A binder for bacterial tRNA-specific adenosine deaminase faces a mixed surface, where oily side chains lie among charged and polar ones on helices and neighbouring strands. Covering the oily parts displaces water favorably, but any polar group buried along the way needs a new partner.

The target sequence is: MKEQLQATSISQKDTFWMKHALALAQEAAQKGEVPVGAIVVYKDTIIGAAHNLRETHQDPIAHAEILAIKQASDHLGSWRLENCTLYVTLEPCPMCSGALWLSRIERCVFGCRDPKSGFLGSISNLMDQEKLNHHYEICSGVLENECSEILRTFFRRIRERKSQKEQNKI

The starting design, a 64-residue minibinder, is: MSAYEAWSEFLRENPALRRLLYPGGPPESELERAASLDLRPSTPAGRYYRRLLRLAREARRRRR

Co-folded model of the target and the binder:
Amino acid sequence: MKEQLQATSISQKDTFWMKHALALAQEAAQKGEVPVGAIVVYKDTIIGAAHNLRETHQDPIAHAEILAIKQASDHLGSWRLENCTLYVTLEPCPMCSGALWLSRIERCVFGCRDPKSGFLGSISNLMDQEKLNHHYEICSGVLENECSEILRTFFRRIRERKSQKEQNKI
Amino acid sequence: MSAYEAWSEFLRENPALRRLLYPGGPPESELERAASLDLRPSTPAGRYYRRLLRLAREARRRRR
């Protein structure tokens, strides 16, 4: 069976895929994880799909990007993710930006920026380092407002729960 | 199982997310394109869409 996607424009395809990353971010929020979701797409097919699991697994590197590229590698039987695109709802941190570099991924698409730890244009940009042996394409701002909104909603709820807990302790 | 069925059912059980992603109502072309995928359960895409369906069904059962 042949997979078919309507090829109208790159931004329409990127928007389509980012909605799936956002669905994963929503799942993370429902589990009390910071709501970051990521997918890896190869030949118009999802081959990795994950969300942040740092709290659930008590694992400091269980970021959505890391989990998604590991699933993609398992599927392809290769550490090389050439011709793959990673979609993630939040700008990758230094760790994830480097992991994407090591994977030889072709393209990284992200939704909203992370002023505190984003390493693809915020605090620095890994792809500006000319000496690297691989450079992936960066596309930012896809569903930026939606990606930002799910994060803002999550942290608002966390602040509300903290306030309630402090009141109940009294 | 089709991608359309899984995605549609997941969004139905997540109305805040649905309103965020589709403020003007369902985009028929996106859903129709997803529905054309023949997803086998052994593929990563098939596992992803089947996960969405399970989450939707679990959410529905909790409301009953």

Every structure here is computed, and every verdict on binding comes from those models rather than from measurement. Replacements are always in the binder, and each candidate is built from and compared with the best design so far.

The first candidate has S to R at position 36 and A to Q at position 45. Binder S36 has no steady contact, while A45, in the fourth helix, makes a backbone hydrogen bond with target I46. True or false: these replacements would boost predicted affinity.

Result: True, it rises sharply, and both are carried forward. Q45 keeps that bond, adds another to the I46 backbone and packs against target T45 and I46. R36 finds no steady partner, so the longer side chain's hold on the strand is the likelier cause, though it is not tested alone.

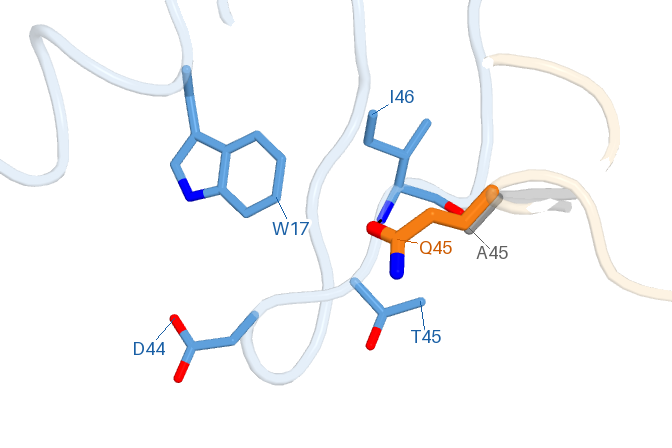
A to Q at position 45 near target T45 and I46, with the old side chain gray, the new one orange and target residues blue. Dashes in these pictures mark polar contacts in a single prediction; the discussion ignores those that don't recur across predictions.

Next come S to T at position 29, P to L at 44 and Y to W at 49. S29 grazes target Q12, P44 rests on I47 and H75, and Y49 hydrogen-bonds to H20. Does this reduce predicted affinity?

Result: Yes, greatly, and no reliable complex emerges. Tryptophan lacks tyrosine's hydroxyl, which may cost the bond to H20.

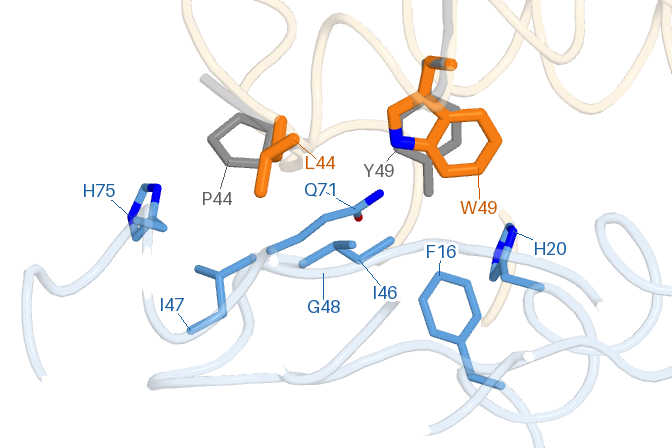
P to L at position 44 and Y to W at 49, near target H20, I47 and H75.

Take L to G at position 20, Y to N at 48 and R to V at 51. L20 lies against target E146 and E149, Y48 contacts H20, L24, I46 and A49, and R51 pairs with E27. Does this compromise modelled binding?

Result: Yes, severely, leaving the binder's placement uncertain. Three smaller side chains probably sacrifice both packing and a salt bridge.

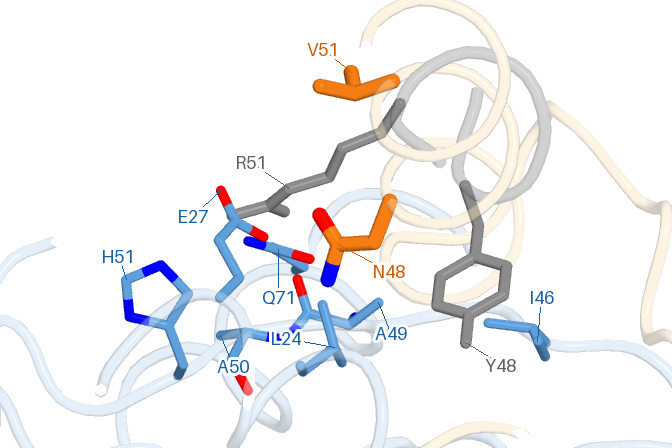
Y to N at position 48 and R to V at 51, overlaid on the earlier pose near target L24, E27 and I46.

Suppose we make L to F at position 20, R to K at 33 and P to L at 44. L20 touches target E146 and E149, R33 touches K13 and F16, and P44 touches I47 and H75. Would the predicted binder be poorer?

Result: Yes, much poorer. F20 adds target N145, K33 forms a salt bridge with D44, and L44 leaves H75 for G48 and Q71 while keeping I47. These contacts do not clearly explain the drop.

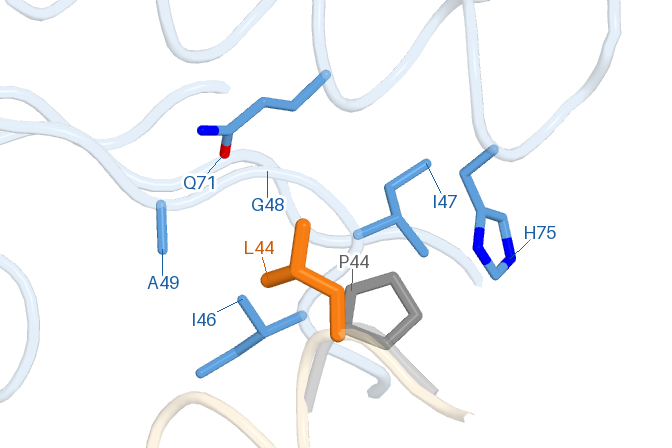
P to L at position 44, near target I47, Q71 and H75.

In the third helix, consider R to M at position 33 and A to Q at 34. R33 packs against target F16 and the like-charged K13, while A34 only brushes F16. True or false: this would boost computed affinity.

Result: False; it falls steeply, with no dependable docking. Removing a repulsion sounds helpful, and why the pair fares so poorly is unclear.

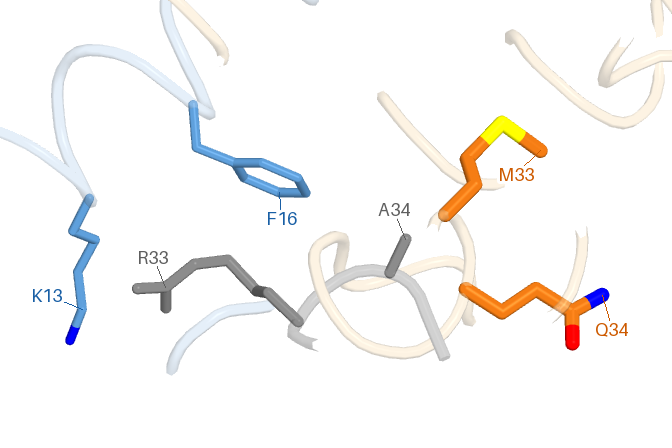
R to M at position 33 and A to Q at 34, overlaid on the earlier pose near target K13 and F16.

Now try F to L at position 10, R to K at 33 and Q to E at 45. F10 covers target A23 and Q26, R33 meets K13 and F16, and Q45 holds T45 and I46. Does predicted affinity decrease?

Result: Yes, markedly, and the model cannot settle on a pose. Glutamate lacks glutamine's side-chain hydrogen-bond donor and brings negative charge near target D44, either of which could contribute.

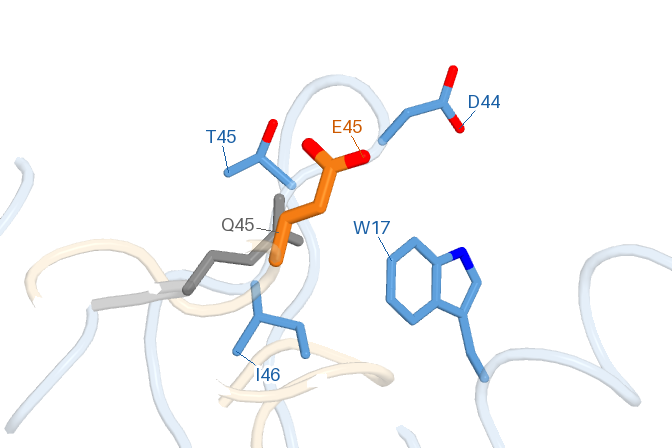
Q to E at position 45, overlaid on the earlier pose near target D44, T45 and I46.

Another candidate carries L to K at position 20 and L to W at 37. L20 sits against target E146 and E149, and L37, in a loop, against F16. Is modelled binding compromised?

Result: Yes, heavily. K20 trades its packing for a salt bridge with target E149, and W37 spreads over F16, W17 and H20. An exposed charge pair may repay little, and the tryptophan may crowd the site.

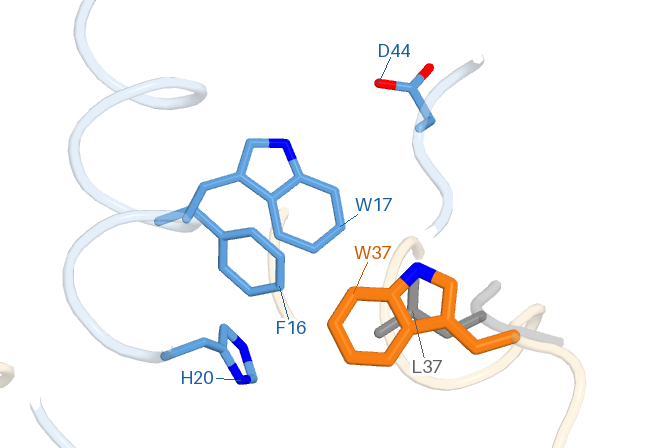
L to W at position 37, near target F16, W17 and H20.

Suppose N to T at position 14 and Q to T at 45 were present. N14 hydrogen-bonds to target Q26 and Q30, and Q45 both packs and bonds along the strand at I46. Would the binder be predicted to do worse?

Result: Yes, far worse. T14 scarcely reaches Q30, and T45 keeps its hydrogen bonds but loses the packing. Threonine seems to lack the reach for these contacts.

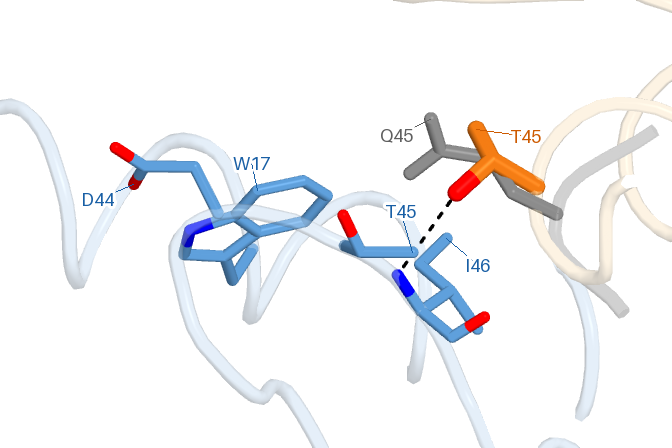
Q to T at position 45, near target T45 and I46.

Consider Y to R at position 22, Y to S at 48 and L to Y at 55. Y22 leans on target K19, Y48 spans H20, L24, I46 and A49, and L55 touches E27. True or false: expected affinity goes up.

Result: False; it plunges, and no credible complex forms. Serine probably leaves the ring's space empty, while arginine may repel K19.

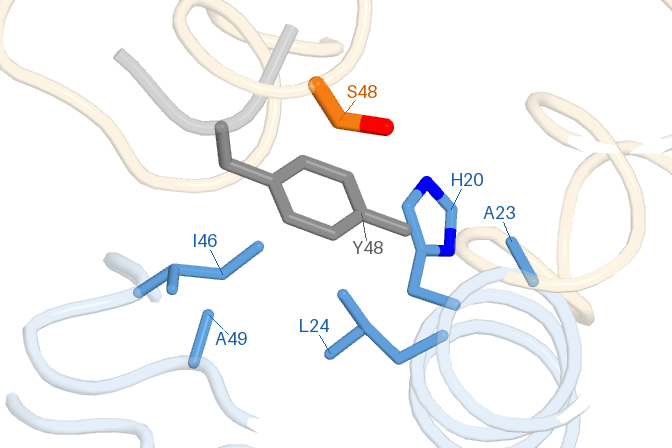
Y to S at position 48, overlaid on the earlier pose near target H20, L24 and I46.

Next are R to D at position 33, Q to A at 45 and R to A at 57. R33 contacts target K13 and F16, Q45 contacts T45 and I46, and R57 has no steady partner. Does this lower predicted affinity?

Result: Yes, it drops. D33 makes no lasting contact, despite a charge opposite to K13, and A45 retains only the backbone bond to I46. This fits a role for the glutamine side chain without isolating it.

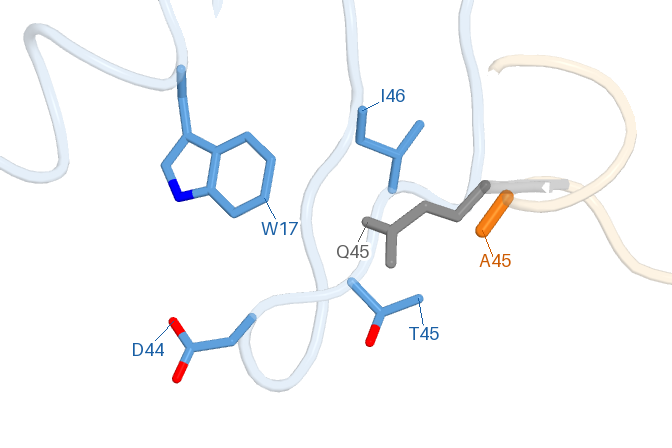
Q to A at position 45, near target T45 and I46.

Take L to R at position 20, Y to D at 22 and Y to T at 49. These residues pack against target E146 and E149, K19, and H20, respectively. Does modelled binding suffer?

Result: Yes, badly, with no trustworthy pose. R20 and D22 complement nearby charges on paper, but that apparently cannot offset changes that include losing two aromatic rings.

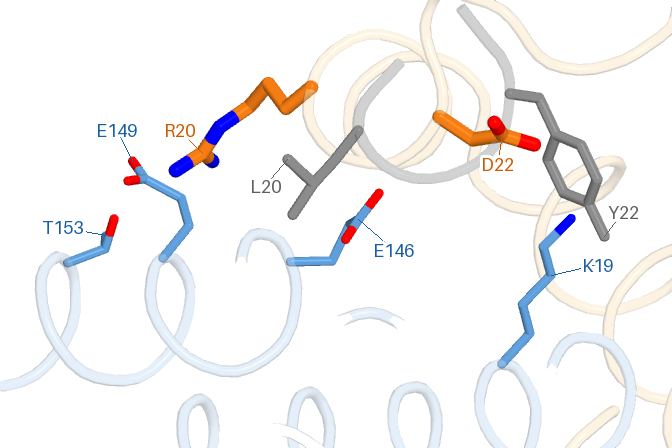
L to R at position 20 and Y to D at 22, overlaid on the earlier pose near target K19, E146 and E149.

Suppose we pair L to K at position 20 with P to W at 44. L20 touches target E146 and E149, and P44 touches I47 and H75. Would this make a poorer binder in the model?

Result: Yes, a poorer one. K20 keeps the packing and adds a salt bridge with E149, while W44 covers target I46 through A49, Q71 and H75. However, binder Q45 loses its backbone-to-backbone bond with I46, suggesting that the bulky ring shifts the helix against the strand.

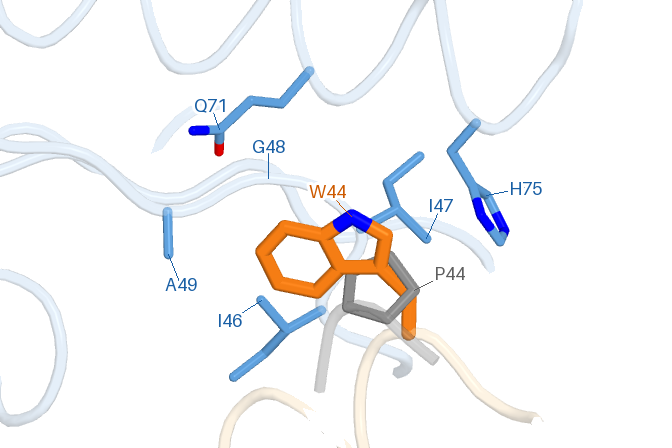
P to W at position 44, near target I47, Q71 and H75.

Now combine F to H at position 10, L to K at 20 and L to P at 37. F10 lies on target A23 and Q26, L20 on E146 and E149, and L37 on F16. True or false: computed affinity improves.

Result: False; it declines sharply, and the docking becomes unreliable. Two oily contacts turn polar and proline constrains the loop, any of which might be responsible.

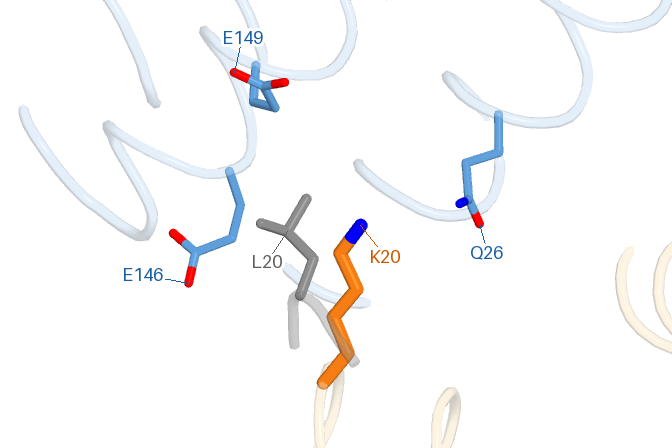
L to K at position 20, near target E146 and E149.

Another candidate has F to R at position 10, L to H at 17 and A to Y at 34. F10 and L17 both meet target Q26, F10 also covers A23, and A34 skims F16. Is predicted affinity reduced?

Result: Yes, substantially, with no convincing placement. Arginine and histidine are plausibly too polar to lie snugly against this helix.

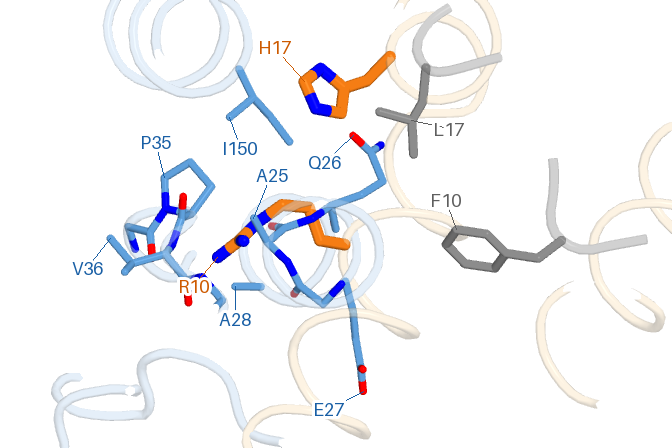
F to R at position 10 and L to H at 17, overlaid on the earlier pose near target Q26 and E27.

Consider L to Y at position 17, E to R at 30 and L to I at 55. L17 touches target Q26, E30 packs on F16 and forms a salt bridge with K19, and L55 touches E27. Does this compromise expected binding?

Result: Yes, seriously, and the pose is uncertain. The charge reversal is a likely contributor, turning attraction to K19 into repulsion.

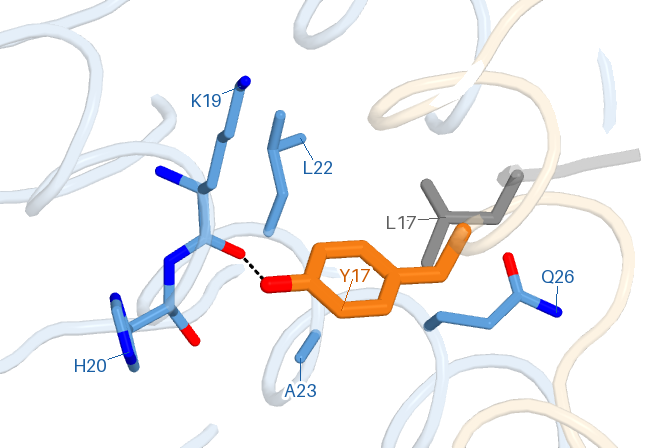
L to Y at position 17, near target L22, A23 and Q26.

Suppose E to A at position 32, L to V at 39 and R to L at 50 were present. None of the old residues steadily touches the target. Would the predicted binder be poorer?

Result: No, a better one, and all three are carried forward. The new residues make no steady target contact either. They may help the binder hold its shape, but the contacts offer no explanation.

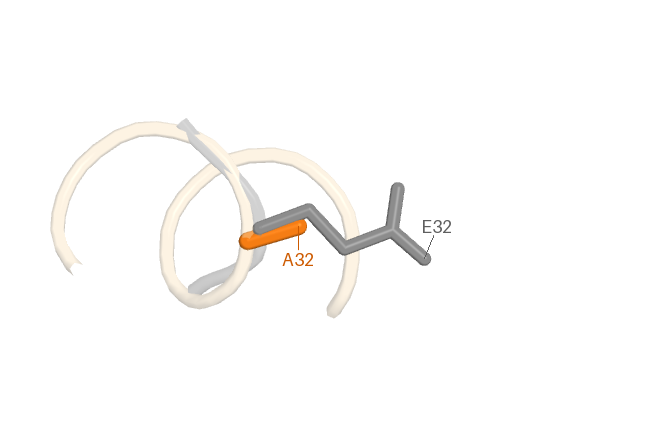
E to A at position 32, with no target residue close enough to draw.

Take L to W at position 20, Q to W at 45 and R to F at 51. L20 meets target E146 and E149, Q45 holds T45 and I46, and R51 packs on L24 and pairs with E27. True or false: modelled affinity rises.

Result: False; it falls a long way, and no reliable complex is found. The large rings may crowd the interface, and phenylalanine cannot supply the salt bridge.

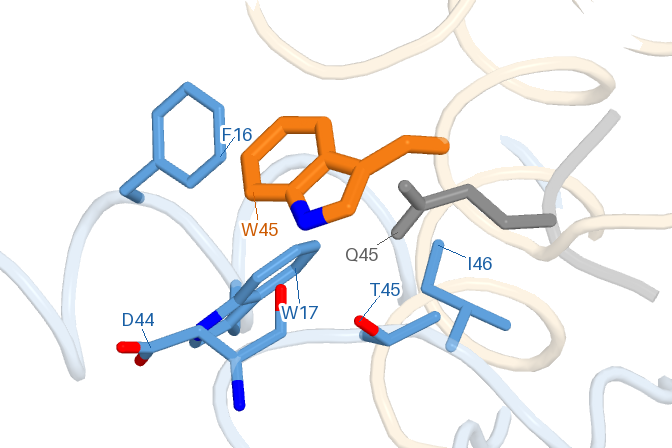
Q to W at position 45, overlaid on the earlier pose near target W17, T45 and I46.

Now try N to F at position 14, P to M at 26 and A to L at 34. N14, in a loop, hydrogen-bonds to target Q26 and Q30, P26 has no steady contact, and A34 just reaches F16. Does this reduce predicted affinity?

Result: No, it increases, and all three are carried forward. F14 packs against both glutamines, L34 now rests on F16, and M26 has no steady partner. Added nonpolar contact seems to outweigh the lost hydrogen bonds, although the credit cannot be divided.

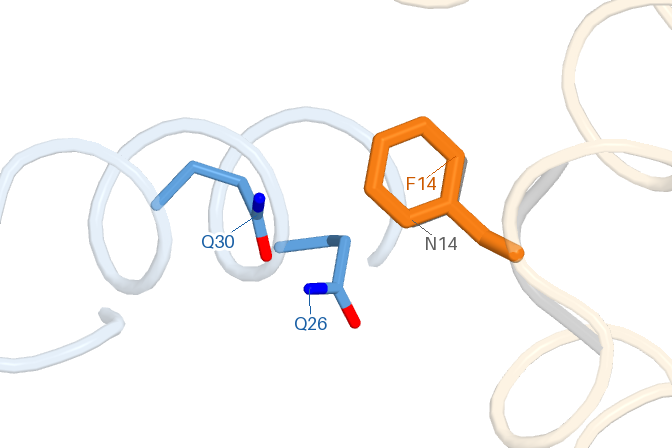
N to F at position 14, near target Q26 and Q30.

Consider F to M at position 10, Y to R at 22 and Y to R at 48. F10 covers target A23 and Q26, Y22 meets K19, and Y48 contacts H20, L24, I46 and A49. Is modelled binding compromised?

Result: Yes, severely, with no dependable pose. Three rings disappear, and the arginines would put positive charge beside K19 and into a largely oily patch.

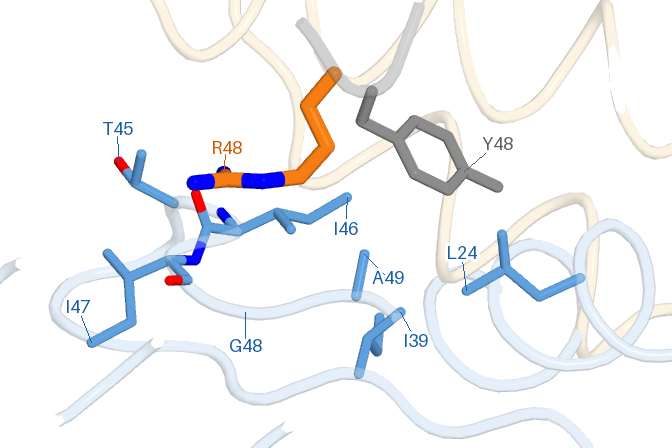
Y to R at position 48, overlaid on the earlier pose near target L24 and I46.

The best design overall combines the replacements A32, R36, V39, Q45, L50, F14, M26 and L34. It has a confidently modelled interface and is predicted to bind far better than the starting design.

Its sequence is: MSAYEAWSEFLREFPALRRLLYPGGMPESELARLARLDVRPSTPQGRYYLRLLRLAREARRRRR

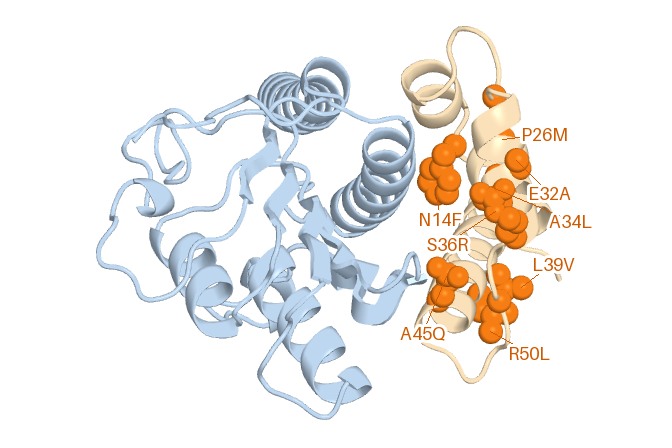
The final complex, with the target pale blue, the binder pale orange and side chains that differ from the start as orange spheres.

The predictions favor broad nonpolar coverage of the target helix running from F16 to Q30. Binder W7, F10, F14, L17, L21 and Y22 lie along it, while L34 and L37 cover target F16. Binder Y48 bridges that helix and the strand at target I46, with Y49 bonding to H20. Beside the strand, the models favor compact P44 and a glutamine at 45 that both packs and hydrogen-bonds. Binder E30 and R51 supply opposite charges to target K19 and E27.

The predictions disfavor removing the rings at binder positions 10, 22, 48 and 49, enlarging P44, or replacing R33. They also favor keeping L20, even beside two target glutamates. Because replacements always come in groups, these preferences are inferences, but they suggest preserving existing packing and backbone bonds over simply adding bulk or salt bridges.